Q: The target is an ABM domain-containing protein from the Terrabacteria group: MKFIQVMEFKSTIEEAQKGLEEYIEVAGSKTTARVVTICVDRDDPETIIQIIEFDSYESAMQNNELDETQESSSEHEENVGSVTFRNLDVAGVYEL

The starting nanobody, numbered sequentially along its chain, is: EVQLVESGGGLVQAGGSLRLSCVASGITIGKVWMAWYRQPPGNERDWVATIEGDSTHYADSVKGRFTVSRDNAKNTLYLQMNSLEPEDTATYYCWDQQFRIWGQGTLVTVSS

Co-folded model of the target and the binder:
Amino acid sequence: MKFIQVMEFKSTIEEAQKGLEEYIEVAGSKTTARVVTICVDRDDPETIIQIIEFDSYESAMQNNELDETQESSSEHEENVGSVTFRNLDVAGVYEL
Amino acid sequence: EVQLVESGGGLVQAGGSLRLSCVASGITIGKVWMAWYRQPPGNERDWVATIEGDSTHYADSVKGRFTVSRDNAKNTLYLQMNSLEPEDTATYYCWDQQFRIWGQGTLVTVSS
Repeated sequence: MKFIQVMEFKSTIEEAQKGLEEYIEVAGSKTTARVVTICVDRDDPETIIQIIEFDSYESAMQNNELDETQESSSEHEENVGSVTFRNLDVAGVYEL
Repeated sequence: EVQLVESGGGLVQAGGSLRLSCVASGITIGKVWMAWYRQPPGNERDWVATIEGDSTHYADSVKGRFTVSRDNAKNTLYLQMNSLEPEDTATYYCWDQQFRIWGQGTLVTVSS
């Protein structure tokens, strides 16, 4: 089933969205990421959460092979430093 | 400063074994996802194996032949490669998810 990576880092939402939009533009159809949801913590507005959905664990590892992903990751690290990751197997999806 | 330094590559005959090391500094391994990737000559980089905590995952092409492990006291990631084939010839890189950095690579050449 699907795989989710969650990224947590300190930034402004404006800079985080700009970085994500630039990645989407340069990666285009090459990225194996399917959905990205970007959030800001209501209680800590400098805390950004990006939730990235992939078709599989292997798909996420393949996305990391891409030059576009590596360039974007390098720029992101220069701007915000380390990122806390959660790497999640999707056990189920429920529509209410 | 975070650094990953791979070593242990070399020339080995098909059917042989080799153990690669990745010494980390500036980061504590064991709590983050780390992985081995390889780049065959003239080709794209391929994922090989991943470790986080006690959980390990392998590409199909290496399952049963390669084992990823770590020694937290030495802050070192290992890749034990057994039953090597000429198709395993590549530069092997370790990678760290937290800082998203690569080591410099270590070359493995498997001769017929």

A: All structures and binding effects here are computed, not measured.

Q: The first mutant has T to D at position 28 and K to E at position 31, in the binder's CDR1. What happens?

A: It is expected to be a weaker binder than the start, which remains the running best. Neither original residue holds a steady target contact, and the mutant has no reliable pose, so contacts don't explain the drop.

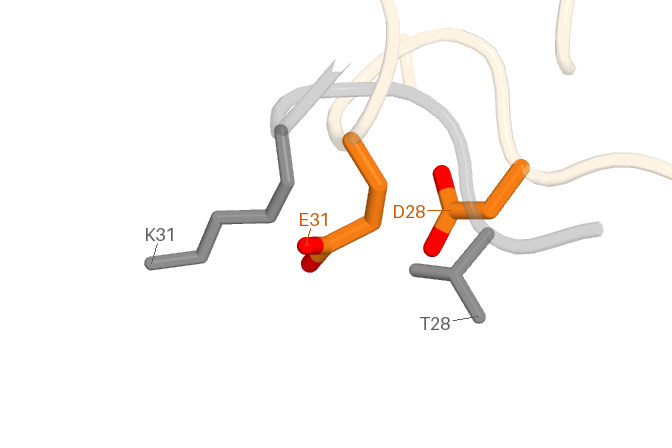
T to D at position 28 and K to E at position 31, with no target residue near enough to draw; close-ups show old side chains gray, new ones orange and target residues blue. Dashes in these pictures mark polar contacts in a single prediction; the description keeps to bonds found in a majority of the models.

Q: What about Q to D at position 97 with Q to L at position 98, in CDR3?

A: A weaker binder is expected, with no dependable pose. Binder Q97 originally rests on target F85 and hydrogen-bonds to target N87, while binder Q98 pairs backbones with target V83. Either replacement could disturb this strand contact.

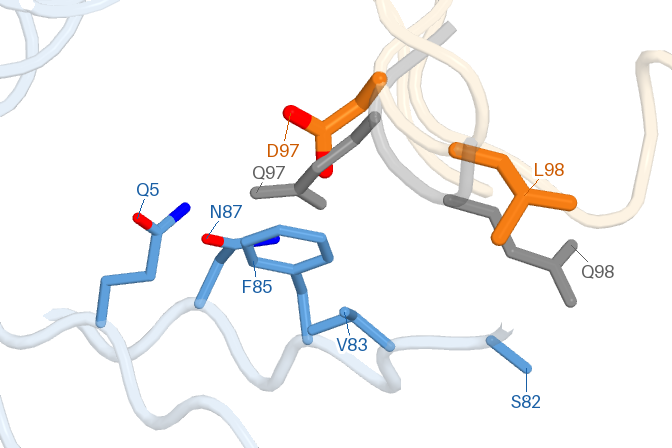
Q to D at position 97 and Q to L at position 98, near target V83, F85 and N87.

Q: And W to L at position 33, in CDR1?

A: This is expected to be a much stronger binder and becomes the running best. Tryptophan lies against target F3, Y57, M61 and N87, whereas leucine only grazes Y57 and N87. The smaller side chain may let its neighbors settle: binder E52 gains a hydrogen bond to target N87, and binder W47 a backbone one to target Q62.

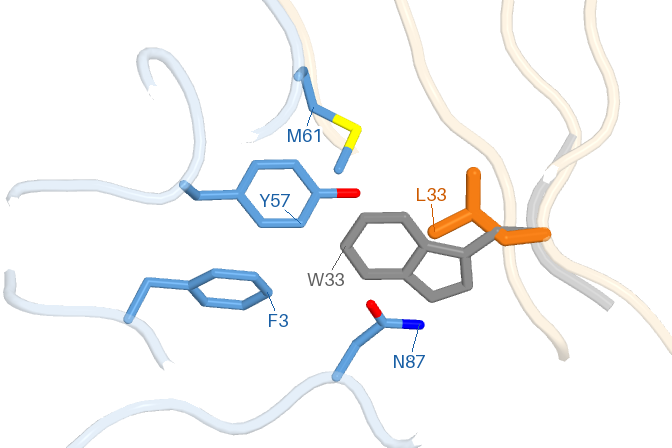
W to L at position 33, with target F3, Y57, M61 and N87.

Q: Keeping L33, what of T to R at position 50, in CDR2, with Q to V at position 97?

A: Expect a much weaker binder, with no trustworthy pose. Binder T50 touches and hydrogen-bonds to target Y57, where arginine may be too long, and valine cannot reproduce Q97's hydrogen bond to target N87. Their effects can't be separated.

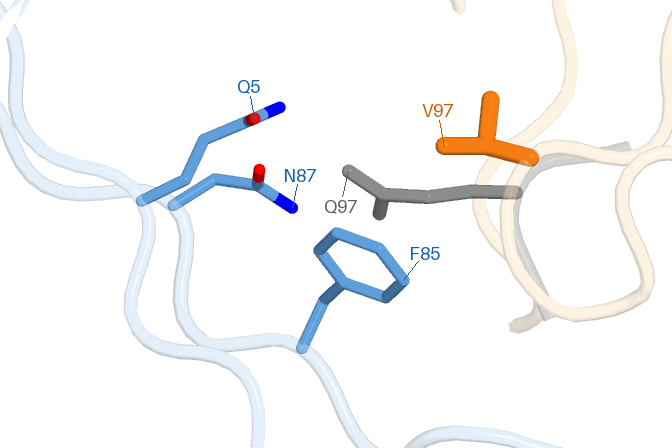
Q to V at position 97, laid onto the earlier design's pose, with target Q5, F85 and N87.

Q: How does Q to H at position 97 fare alone?

A: It too is expected to be a much weaker binder, and its placement is uncertain. Histidine can form hydrogen bonds, but its shorter, rigid side chain probably cannot match glutamine's fit against target F85 and N87.

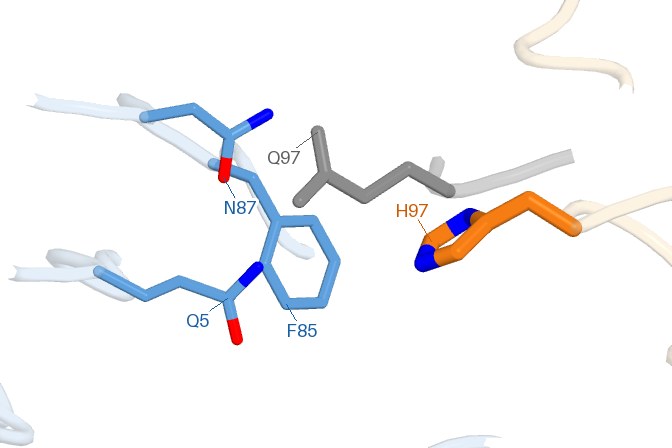
Q to H at position 97, beside target Q5, F85 and N87.

Q: What about Q to K at position 97 with F to Y at position 99, also in CDR3?

A: The expectation is a weaker binder. K97 only brushes target F85 and misses N87, while Y99 loses phenylalanine's contact with target G81 and S82. Binder T50 and E52 also let go of target Y57 and N87, apparently outweighing a new salt bridge from binder R100 to target E77.

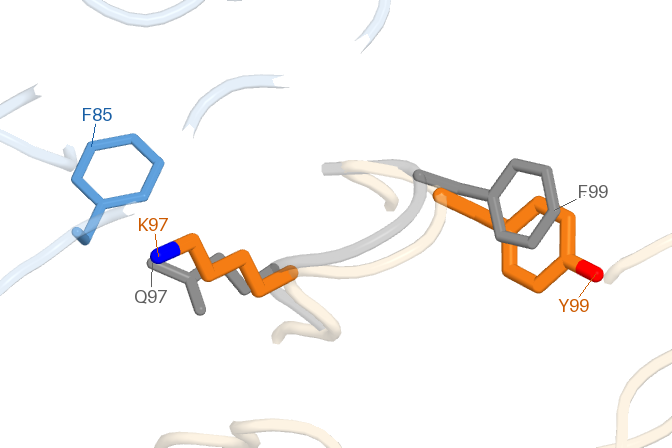
Q to K at position 97 and F to Y at position 99, with target F85 and the old binder laid onto the new pose.

Q: And L to D at position 33 with Q to M at position 97?

A: A much weaker binder is expected, without a settled pose. Aspartate puts charge where leucine skims target Y57 and N87, and methionine lacks the amide that bonds to N87. Either could be responsible.

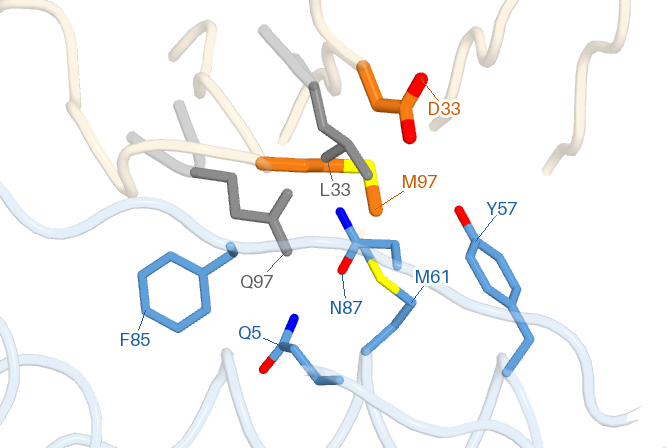
L to D at position 33 and Q to M at position 97, near target Y57, M61, F85 and N87.

Q: What follows from L to F at position 33 with E to L at position 52, in CDR2?

A: This mutant is expected to be a much weaker binder and cannot be placed reliably. Phenylalanine restores aromatic bulk near target Y57, and L52 cannot make glutamate's hydrogen bond to target N87. The pair doesn't show which matters more.

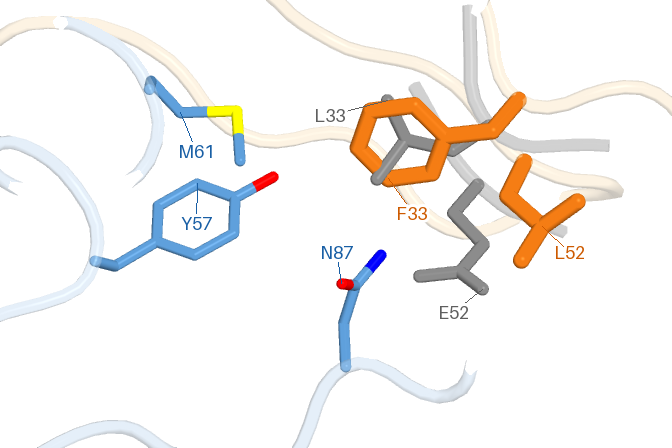
L to F at position 33 and E to L at position 52, by target Y57, M61 and N87.

Q: How about L to I at position 33?

A: It is expected to be a comparable binder, so L33 stays. Isoleucine sits more fully against target Y57, M61 and N87, but binder Q98 and F99 lose their hold on the target's S82 and V83 stretch. Gains and losses seem to cancel.

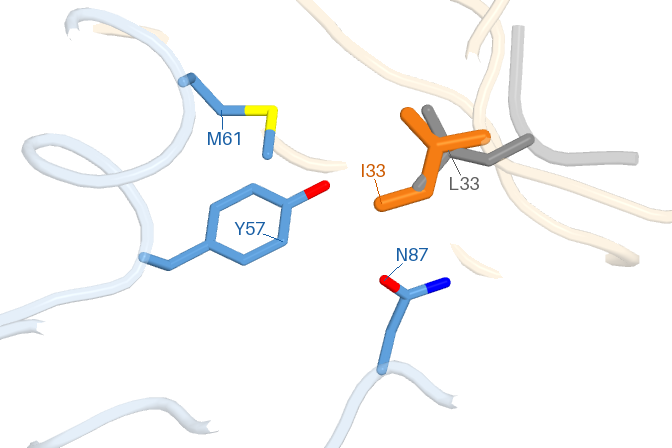
L to I at position 33, with target Y57, M61 and N87.

Q: What does R to E at position 100 do in CDR3?

A: It yields what is expected to be a weaker binder. Arginine lies along target S73, H76 and F85 and hydrogen-bonds to H76. The shorter glutamate bonds to S73 instead and loses H76, while binder Q98 and F99 release target S82 and V83. Arginine's reach may anchor the loop.

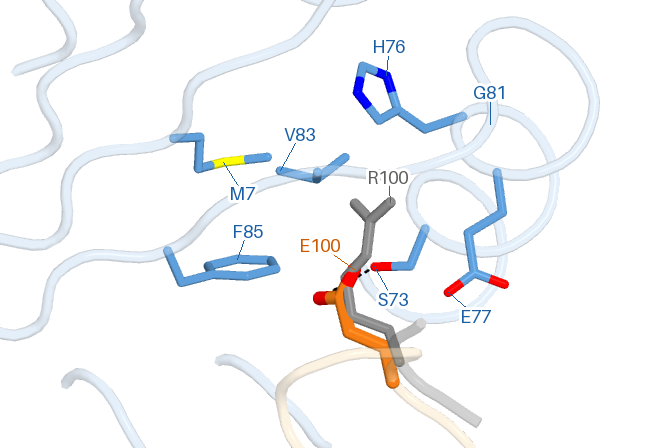
R to E at position 100, among target S73, H76, E77, V83 and F85.

Q: And K to L at position 31 with S to R at position 55, in CDR2?

A: A stronger binder is expected, and both replacements enter the running best. Position 31 has no steady contact before or after, but R55 forms a salt bridge with target D89, which serine does not reach. That is a plausible cause, though unisolated, and framework contacts around target E65 also shift.

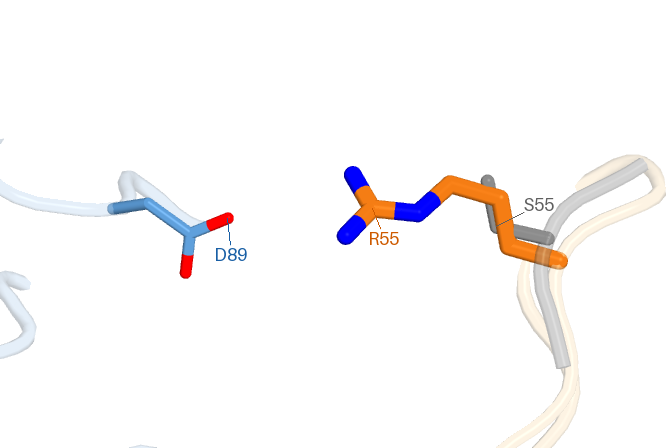
S to R at position 55, with target D89.

Q: From there, what about F to Q at position 99 with R to Q at position 100?

A: The pair is expected to make a much weaker binder. Q99 leaves phenylalanine's spot on target S82 and only grazes E77. Q100 bonds to target S73 but drops arginine's hydrogen bonds to H76 and the G81 backbone. Binder Q98's pairing with target V83 disappears, as with E100, suggesting again that arginine steadies the loop.

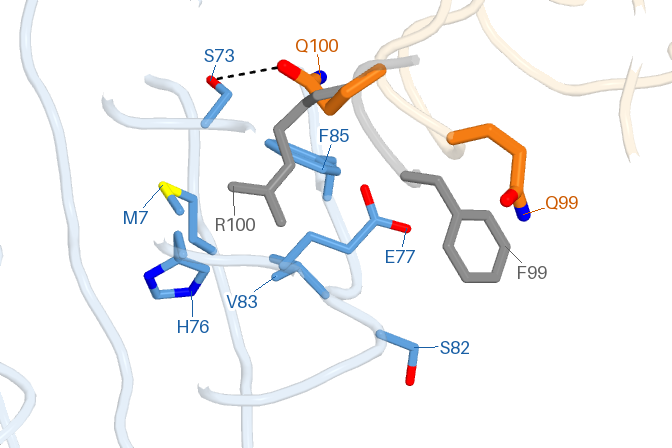
F to Q at position 99 and R to Q at position 100, near target S73, H76, E77, S82 and F85.

Q: What about E to L at position 52 by itself?

A: Expect a much weaker binder. Glutamate's hydrogen bond to target N87 vanishes, leucine finds no lasting contact, and the framework shifts around target N64 and E65. That bond appears important, and this replacement could account for the earlier drop alongside F33.

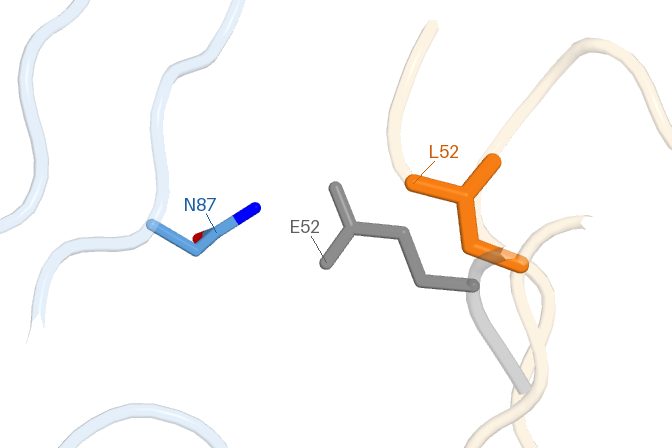
E to L at position 52, with target N87.

Q: And T to D at position 28 with F to Y at position 99?

A: This is expected to be a stronger binder, and the running best takes both. Position 28 still has no steady contact, while tyrosine covers target G81 as well as phenylalanine's partner, S82. That small change doesn't clearly explain the gain. Both replacements appear in earlier mutants predicted to be weaker, so context seems to matter.

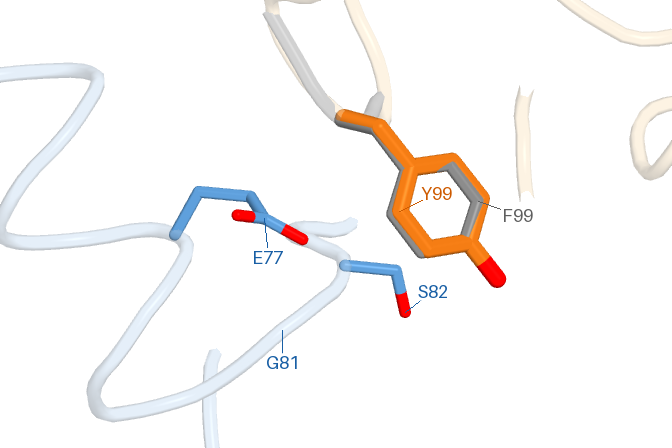
F to Y at position 99, near target E77, G81 and S82.

Q: How does T to Y at position 50 compare?

A: It is expected to be a weaker binder. Threonine touches target Y57, and tyrosine adds M61, so lost contact isn't the explanation. The ring may crowd a site suited to something small.

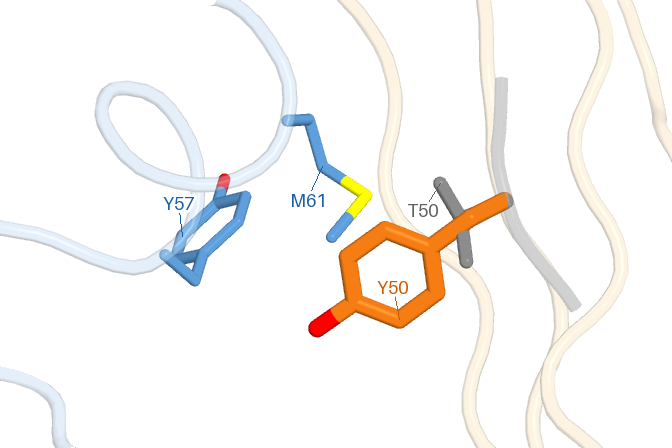
T to Y at position 50, with target Y57 and M61.

Q: And L to E at position 33?

A: A much weaker binder is expected. Leucine lightly touches target Y57, M61 and N87, whereas glutamate hydrogen-bonds to Y57 and N87. Those bonds probably don't repay partly burying a charge, which also fits the D33 mutant.

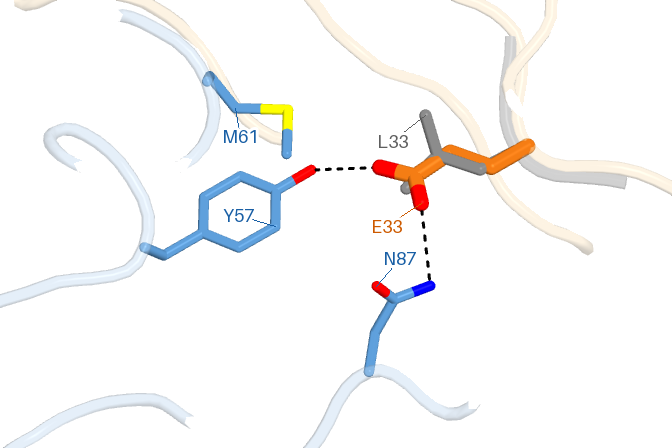
L to E at position 33, with target Y57, M61 and N87.

Q: Which design is best overall?

A: The one carrying D28, L31, L33, R55 and Y99, expected to be a much stronger binder than the start, with a confidently modelled interface: EVQLVESGGGLVQAGGSLRLSCVASGIDIGLVLMAWYRQPPGNERDWVATIEGDRTHYADSVKGRFTVSRDNAKNTLYLQMNSLEPEDTATYYCWDQQYRIWGQGTLVTVSS

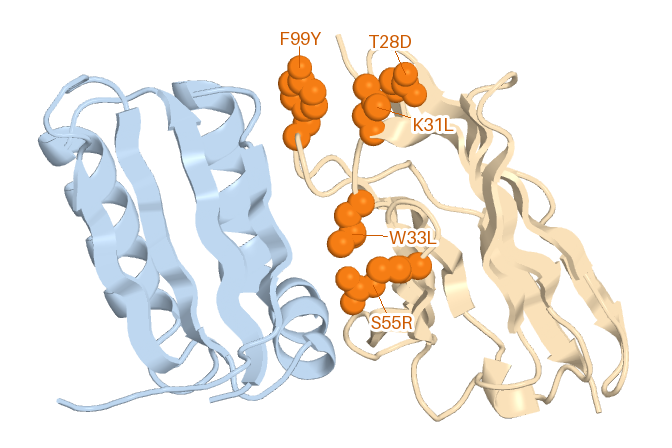
The final complex, target pale blue and binder pale orange, with side chains that differ from the start as orange spheres.

Q: What does this target want from a binder?

A: The predictions favor a medium aliphatic residue at binder position 33 and small T50 beside target Y57, with polar E52 and Q97 bonding to target N87. They favor long, positive R100 reaching target H76 and G81, alongside Q98's backbone pairing with target V83. Less certainly, they favor R55 opposite target D89 and an aromatic at position 99. Binder Y37, W47, W95 and W102 cover the target's helices from Y57 to Q70, though they are never varied.

The predictions disfavor tryptophan or acidic residues at position 33, bulk at 50, a nonpolar residue at 52, and replacing Q97 or R100. Extra contacts alone do not guarantee stronger predicted binding.